# A minibinder for a Streptomyces GNAT family N-acetyltransferase

Target sequence: MRVPHPTRAFWCERITYRTMDADDVADVARYAVSAPAEAIRRIRADVRELAHALPPIERHRALSWVDGGGCVGAIGALHRGEACGFSLSHRGRWTEWSVRPYLEFRVDGGSLIPVLGSACGPC

Starting binder sequence: MARLAVEVLGQLYLFVNESPTPAGARRILDSFIEEFPDEEILVDAWNSPIAERVAEEYRRKYGRVKRRFKQA

Computed backbone of the complex, before any changes:
């Protein structure tokens, strides 16, 4: 029986809601990256692209996170095995970015896996 | 590829399967049901009608099995 070898990765989600009530999803992106800095780099790129169209207060908050301690703190959290995220409003829409550490298992044939006992690494 | 995400006690597990089967997906979810008898288990699936159908089956069968992600 083949036992999968889990890998540590970072699950990234971006959810855009049509309204500020966060109850009507317009767009979802999901992807995995292997490093905390890459996850945060992608969020920084997205936020920078949105920033030029933001009102002054929200633009300041976004650029302070992108260029300041917010994104550094996010990278640190991911290295510690903690989740992180960012959110902003733009033109009546609300976007949430989240990054979570996870264990990825590549399953071949769907065999039962002793995943819970053997997948808990040094946590 | 089929993806089955399970979250329990703050830990996220993602199962990536090139050739999913209903029995395989059920065995994976059964292992969480058995290992965590009293915990809320969050389950989502995508990129596979098989995995999605099994995830919905388990949410209906077990009250403590819930959706992990908001729906579009």
């Amino acid at each position: 029986m083949r036992v999968p070898h889990p890998t540590r990765a970072f699950w990234c989600e971006r959810i855009t809601y049509r309204t500020m009530d966060a109850d009507d999803v317009a767009d979802v992106a999901r992807y995995a990256v292997s490093a905390p800095a890459e996850a945060i780099r992608r969020i920084r790129a997205d936020v920078r692209e949105l920033a030029h169209a933001l009102p002054p207060i929200e633009r300041h908050r976004a650029l302070s996170w992108v260029d300041g301690g917010g994104c550094v703190g996010a990278i640190g959290a991911l290295h510690r095995g903690e989740a992180c995220g960012f959110s902003l409003s733009h033109r009546g829409r609300w976007t949430e970015w989240s990054v979570r550490p996870y264990l990825e298992f590549r399953v071949d044939g769907g065999s039962l896996i002793p995943v819970l006992g053997s997948a808990c690494g040094p946590c | 590829m089929a993806r089955l995400a399970v979250e329990v006690l703050g830990q996220l597990y993602l199962f990536v399967n090139e050739s999913p089967t209903p029995a395989g997906a059920r065995r994976i979810l059964d292992s969480f049901i058995e290992e965590f008898p009293d915990e809320e288990i969050l389950v989502d699936a995508w990129n596979s009608p098989i995995a999605e159908r099994v995830a919905e089956e388990y949410r209906r069968k077990y009250g403590r099995v819930k959706r992990r992600f908001k729906q579009a």

The target is a GNAT family N-acetyltransferase from Streptomyces, or possibly one domain of it. The site lies mostly on β-strands, covering target Arg100 through Val107 along with Trp11, Glu13, Ile15, Tyr17, Val28 and Arg30. The target's loops contribute Val25, Asp108, Gly109 and Leu116.

Nothing here is measured; all structures and effects on binding are computed predictions. Each step makes substitutions in the parent, the best design so far. The first parent is the 72-residue starting binder, which cannot be placed on the target with confidence.

## The terminal loops, second strand and first helix

Step 1. In predicted binding, is the Met1→Gln variant an improvement or a regression over the parent?

Result: A regression. The substitution puts a polar amide in place of a hydrophobic side chain at the binder's N-terminus. Neither version has a reliable pose, so contacts cannot explain the difference.

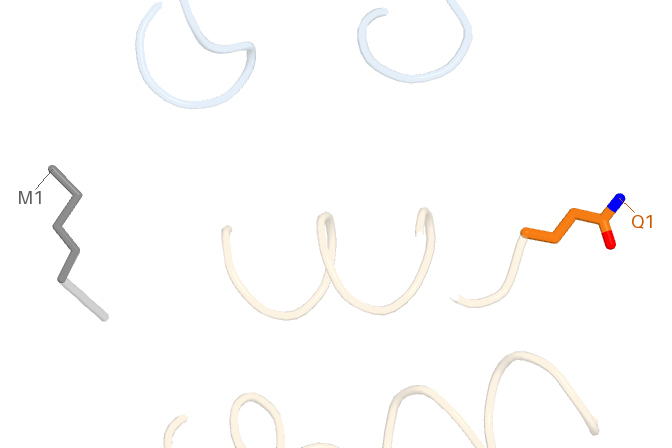
Met1→Gln, with the old binder laid onto the new pose, the old side chain gray and the new one orange; target residues, blue in close-ups, are too distant to draw here. In every panel, a dashed line is a polar contact in that particular model; the discussion ignores those that don't recur across predictions.

Step 2. Could Asn17→Ala + Gly24→Gln + Arg68→Leu cost the binder some of its grip on the target?

Result: No, the predicted grip tightens, and a well-defined pose appears. Ala17, in the binder's second strand, rests against target Val107. Gln24, in the first helix, hydrogen-bonds to the backbone of target Gly110, while Leu68, in the C-terminal tail, only grazes target Arg100. A nonpolar side chain plausibly suits the target's valine better than asparagine does, but no single substitution can take the credit. All three pass into the new parent.

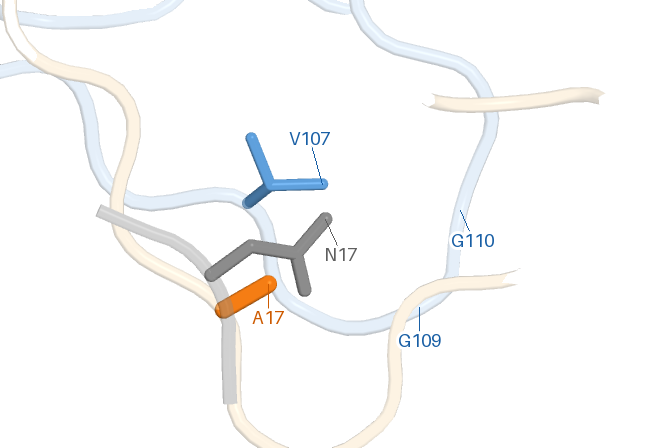
Asn17→Ala with target Val107, Gly109 and Gly110.

## The first helix and target Leu116

Step 3. Is Glu35→Ile a predicted upgrade?

Result: No, a downgrade. Glu35, in the binder's first helix, lies against target Leu116. Isoleucine might seem a natural partner for leucine, yet the pose becomes uncertain. The position may need a polar tip, and a β-branched residue may also sit poorly in the helix.

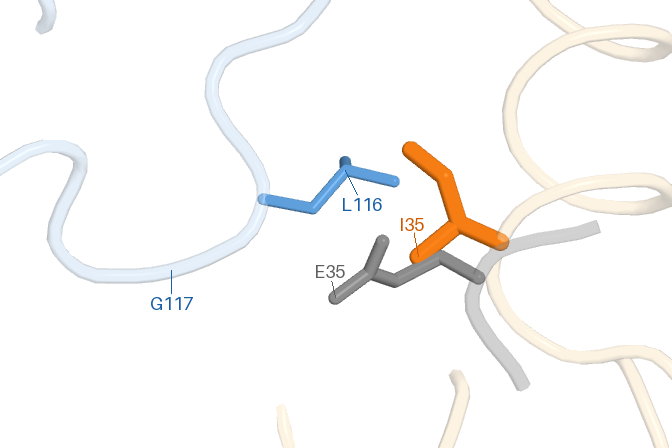
Glu35→Ile with target Leu116 and Gly117.

Step 4. Does Glu35→Gln improve modelled binding or set it back?

Result: Neither; it performs on par, and the parent keeps Glu35. Glutamine has much the same length and shape as glutamate and preserves the contact with target Leu116. The negative charge therefore seems dispensable.

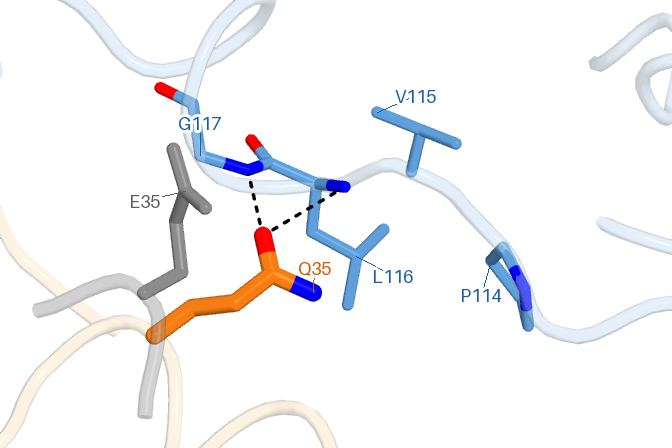
Glu35→Gln with target Pro114, Val115, Leu116 and Gly117.

## The tail, strand and helix across the site

Step 5. Could Gln71→Asp weaken the binder's hold?

Result: Yes, the predicted hold loosens. Gln71, in the binder's tail, only brushes target Val25, whereas aspartate forms a salt bridge with target Arg30. However, binder Phe69 loses its contact with target Glu13, and binder Lys70 loses both its packing against target Ile15 and its hydrogen bond to target Tyr17. The new charge pair may draw the tail out of a better arrangement.

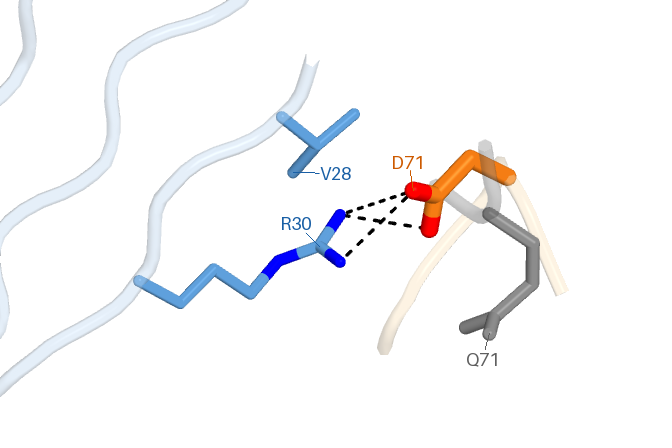
Gln71→Asp with target Val28 and Arg30.

Step 6. Is Tyr13→Trp + Val16→Gln + Phe69→Ala an upgrade?

Result: No, a large predicted downgrade, with no dependable pose. In the parent's second strand, Tyr13 meets target Phe105 and Leu116. Binder Val16 lies against target Glu104 and makes backbone hydrogen bonds with target Phe105 and Val107, pairing the two strands. In the tail, Phe69 contacts target Trp11, Glu13 and Arg30. Enlarging one ring, making the valine position polar and removing another ring could each contribute.

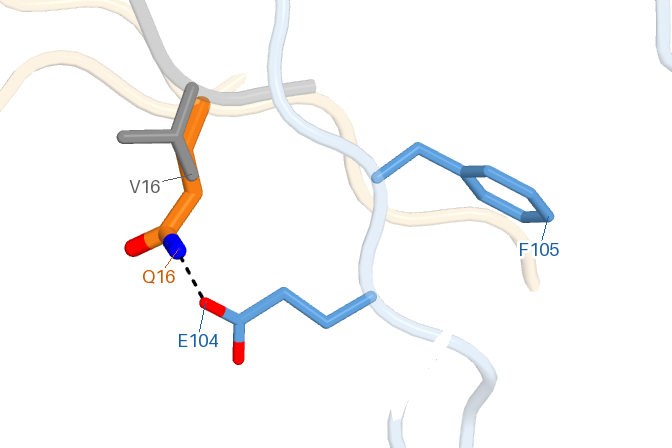
Val16→Gln with target Glu104 and Phe105.

Step 7. For predicted binding, is Leu12→Trp an improvement or a regression?

Result: A regression. Leu12, in the binder's second strand, nestles against target Trp11 and Tyr102, and its backbone pairs with target Leu103. With tryptophan, the binder has no clear placement. The indole is probably too bulky beside those two aromatic rings.

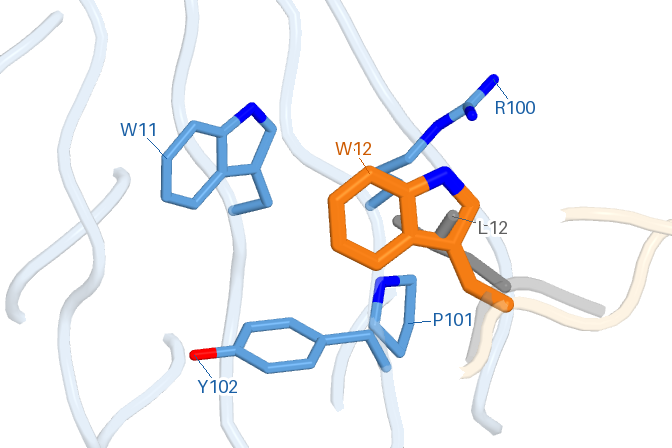
Leu12→Trp with target Trp11, Arg100, Pro101 and Tyr102.

Step 8. Could Val16→Tyr + Phe69→Leu + Lys70→Trp cost the binder some grip?

Result: Yes, the modelled grip loosens greatly, and the pose is no longer reliable. Alongside the strand and tail contacts of binder Val16 and Phe69, this step disturbs those of Lys70, which lies along target Ile15 and Tyr17, hydrogen-bonds to that tyrosine and makes a backbone hydrogen bond to target Arg30. Tryptophan may be a poor stand-in for a slender chain with a charged tip, though the three effects cannot be separated.

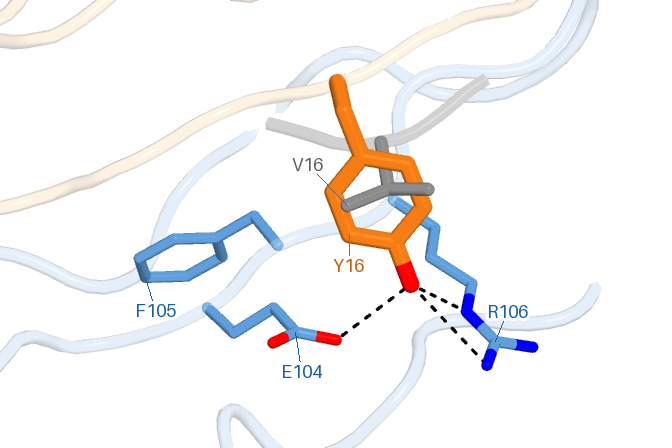
Val16→Tyr with target Glu104, Phe105 and Arg106.

Step 9. Is Phe69→Glu an upgrade?

Result: No, a predicted downgrade. The binder's phenyl ring offers a broad surface to target Trp11, Glu13 and Arg30. Glutamate could in principle pair with the arginine, but no trustworthy pose emerges. Lost aromatic packing and repulsion from target Glu13 are both plausible causes.

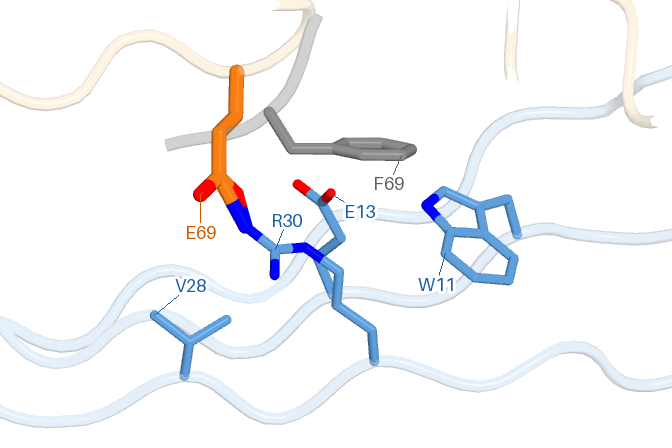
Phe69→Glu with target Trp11, Glu13, Val28 and Arg30.

Step 10. In computed binding, is Glu35→Leu an improvement or a regression?

Result: A regression. The parent's helix touches target Leu116 through Glu35, whereas the leucine variant cannot be placed with confidence. Leucine suits helices, so β-branching alone cannot explain the results here. With glutamine tolerated and both hydrophobic replacements worse, a polar tip appears to matter.

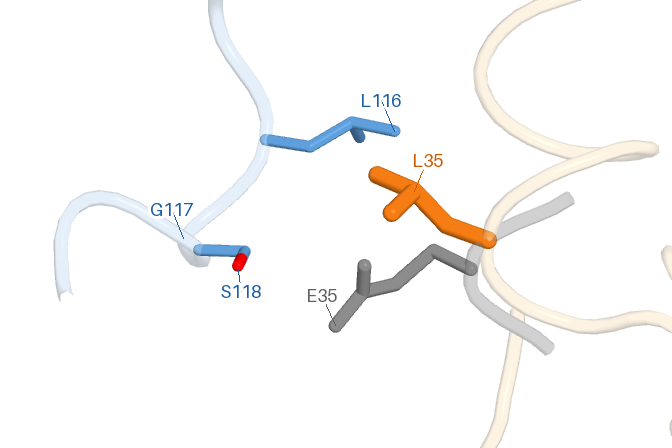
Glu35→Leu with target Leu116, Gly117 and Ser118.

## Along the paired strands

Step 11. Could Ala17→Leu loosen the binder's grip?

Result: No, the predicted grip tightens, and this variant becomes the parent. Both side chains touch target Val107, but leucine probably covers more of its hydrophobic surface. Elsewhere, binder Val16 gains a contact with target Arg106, while binder Phe69 gives up the one with target Glu13.

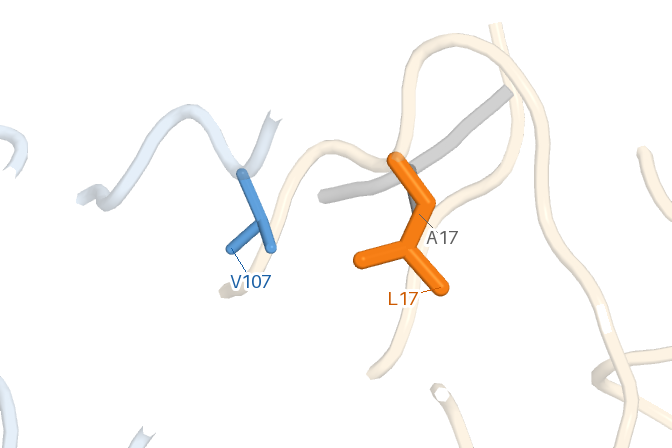
Ala17→Leu with target Val107.

Step 12. Is Val16→Ser an upgrade?

Result: No, a modelled downgrade. Serine keeps the backbone hydrogen bonds to target Phe105 and Val107 but loses valine's packing against target Glu104 and Arg106. These charged residues have hydrocarbon stems that valine, a good strand former, can cover. The side chain thus seems to add something that backbone pairing alone does not supply.

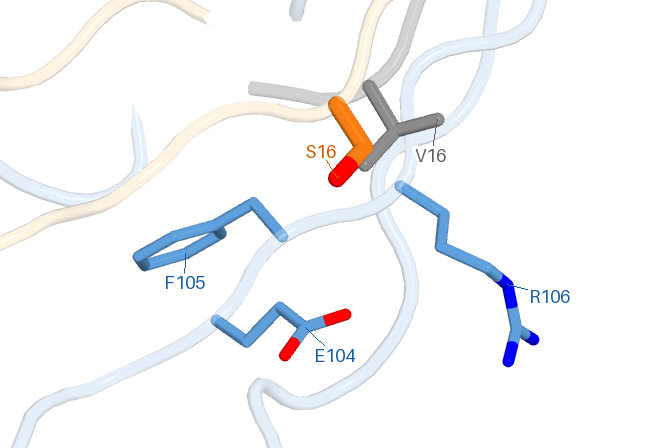
Val16→Ser with target Glu104, Phe105 and Arg106.

Step 13. Is Phe15→Asn + Phe69→Ile + Gln71→Lys a predicted improvement or a regression?

Result: A large regression, with a shifted pose. Phe15, in the binder's second strand, reaches target Phe105, Val107 and Leu112; asparagine retains only the first. In the tail, Ile69 keeps target Arg30 but loses target Trp11, and Lys71 trades a faint contact with target Val25 for one with target Tyr17.

Binder Trp46 now meets target Arg30, but binder Val16 loses both backbone hydrogen bonds and its packing against target Arg106. This partial unzipping of the strands may explain the size of the loss, which cannot be assigned to one substitution.

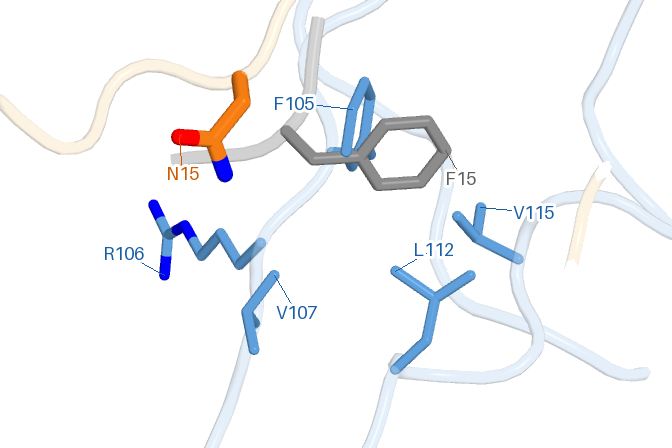
Phe15→Asn with target Phe105, Arg106, Val107, Leu112 and Val115.

Step 14. Could Glu18→Trp cost the binder some of its hold?

Result: No, the predicted hold stays about as before, and the parent keeps Glu18. This loop residue, just past the binder's second strand, skims target Val107 and Asp108. The variant makes a backbone hydrogen bond with target Val107, but that bond does not use the indole, which apparently adds little.

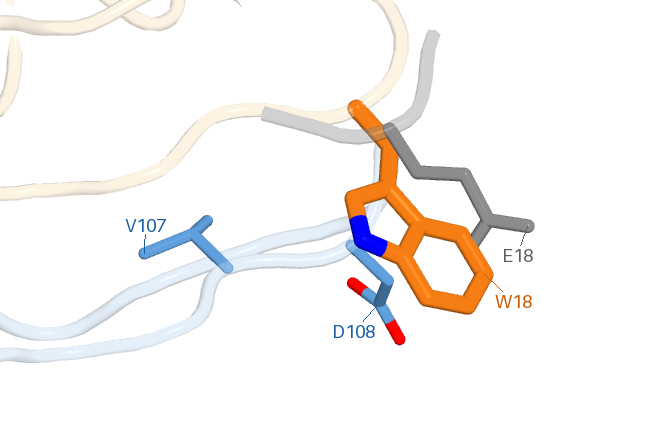
Glu18→Trp with target Val107 and Asp108.

Step 15. Is Leu14→Ile an upgrade?

Result: Yes, a large predicted upgrade, and the new parent. Leu14, midway along the binder's second strand, touches target Tyr102 and pairs through its backbone with target Leu103 and Phe105. Isoleucine keeps all of this and also reaches target Trp11. The two residues are isomers, so shape is the likely reason: β-branching favors a strand and may fit the aromatic pair more closely.

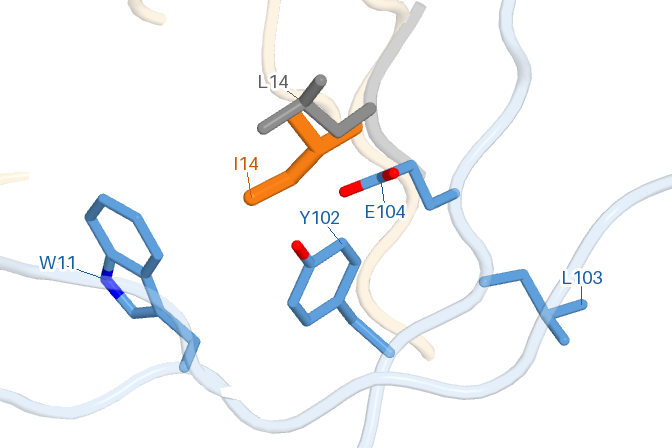
Leu14→Ile with target Trp11, Tyr102, Leu103 and Glu104.

## The second helix and the tail

Step 16. In modelled binding, is Ile50→Val + Lys70→Pro + Gln71→Arg an improvement or a regression?

Result: A large regression. Position 50, in the binder's second helix, has no persistent target contact in either form. Pro70 loses lysine's contacts with target Ile15, Tyr17 and Arg30, and Arg71 loses the light touch on target Val25. Proline restricts the backbone and lacks an amide hydrogen, so it may detach the tail, although the other substitutions could share the blame.

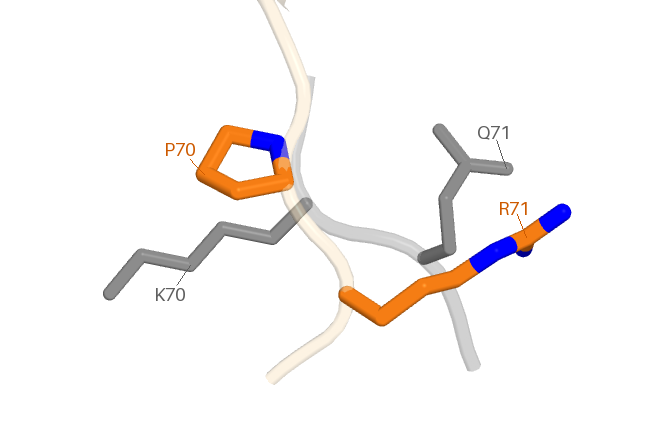
Lys70→Pro + Gln71→Arg, with the old binder laid onto the new pose and no target residue near enough to draw.

Step 17. Could Lys70→Tyr weaken the binder's grip?

Result: Yes, the computed grip loosens. Tyrosine retains the backbone hydrogen bond to target Arg30 but settles against target Val25, giving up target Ile15 and the hydrogen bond to target Tyr17. Binder Tyr13 also loses touch with target Leu116. Lysine's flexible stem and hydrogen-bonding tip seem to suit this patch better than a ring does.

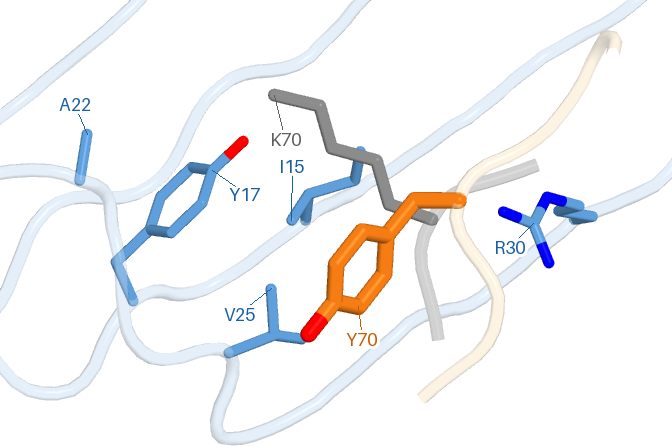
Lys70→Tyr with target Ile15, Tyr17, Ala22, Val25 and Arg30.

Step 18. Is Ala72→Leu a predicted upgrade?

Result: No, more of a sidegrade, so Ala72 stays. The binder's C-terminal alanine grazes target Val25 and Val28, while leucine packs against both and against target Asp27. The added contact brings no clear benefit, perhaps because a chain end is mobile.

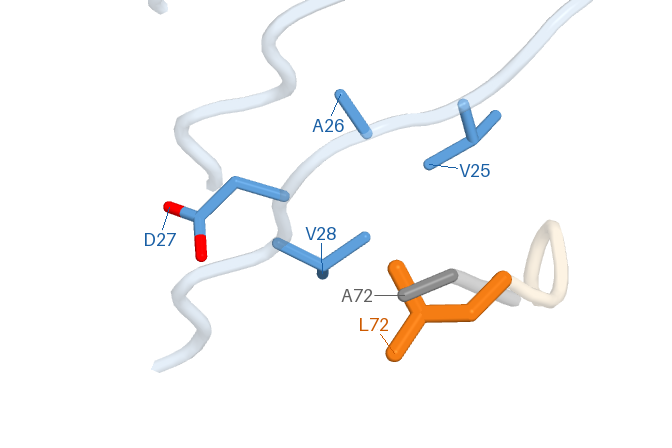
Ala72→Leu with target Val25, Ala26, Asp27 and Val28.

## The whole interface

The best design comes from step 15. It differs from the start by Leu14→Ile + Asn17→Leu + Gly24→Gln + Arg68→Leu, has a confidently modelled interface, and is predicted to bind far better.

Final binder sequence: MARLAVEVLGQLYIFVLESPTPAQARRILDSFIEEFPDEEILVDAWNSPIAERVAEEYRRKYGRVKRLFKQA

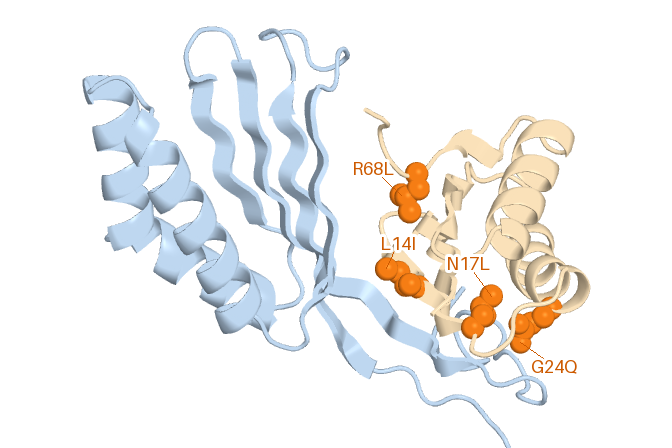
The final complex, with the target pale blue, the binder pale orange and the side chains that differ from the start as orange spheres.

The predictions favor a binder strand that pairs with the backbone of target Leu103, Phe105 and Val107 and carries well-fitted hydrophobic side chains. That means leucine at binder position 12 and isoleucine at 14 against target Trp11 and Tyr102, valine at 16 against target Glu104 and Arg106, and leucine at 17 against target Val107. Binder Tyr13 and Phe15 add aromatic packing, though neither is tested alone.

In the tail, the predictions favor phenylalanine at binder position 69 against target Trp11 and Arg30, and lysine at 70 reaching target Ile15 and Tyr17. Binder position 35 does best with glutamate or glutamine, although it is not among the final design's contacts. Untested supporting contacts include a salt bridge from binder Glu7 to target Arg100, binder Phe32 and Phe36 on target Leu116, and binder Trp46 on target Trp11.

The binder substitutions to avoid, by the same predictions, are tryptophan at 12, serine at 16, leucine or isoleucine at 35, an acidic residue at 69 or 71, and tyrosine at 70. Extra bulk at 18 or 72 makes little difference. The favored designs improve side-chain fit along the strand while keeping its backbone pairing and the tail's main contacts intact.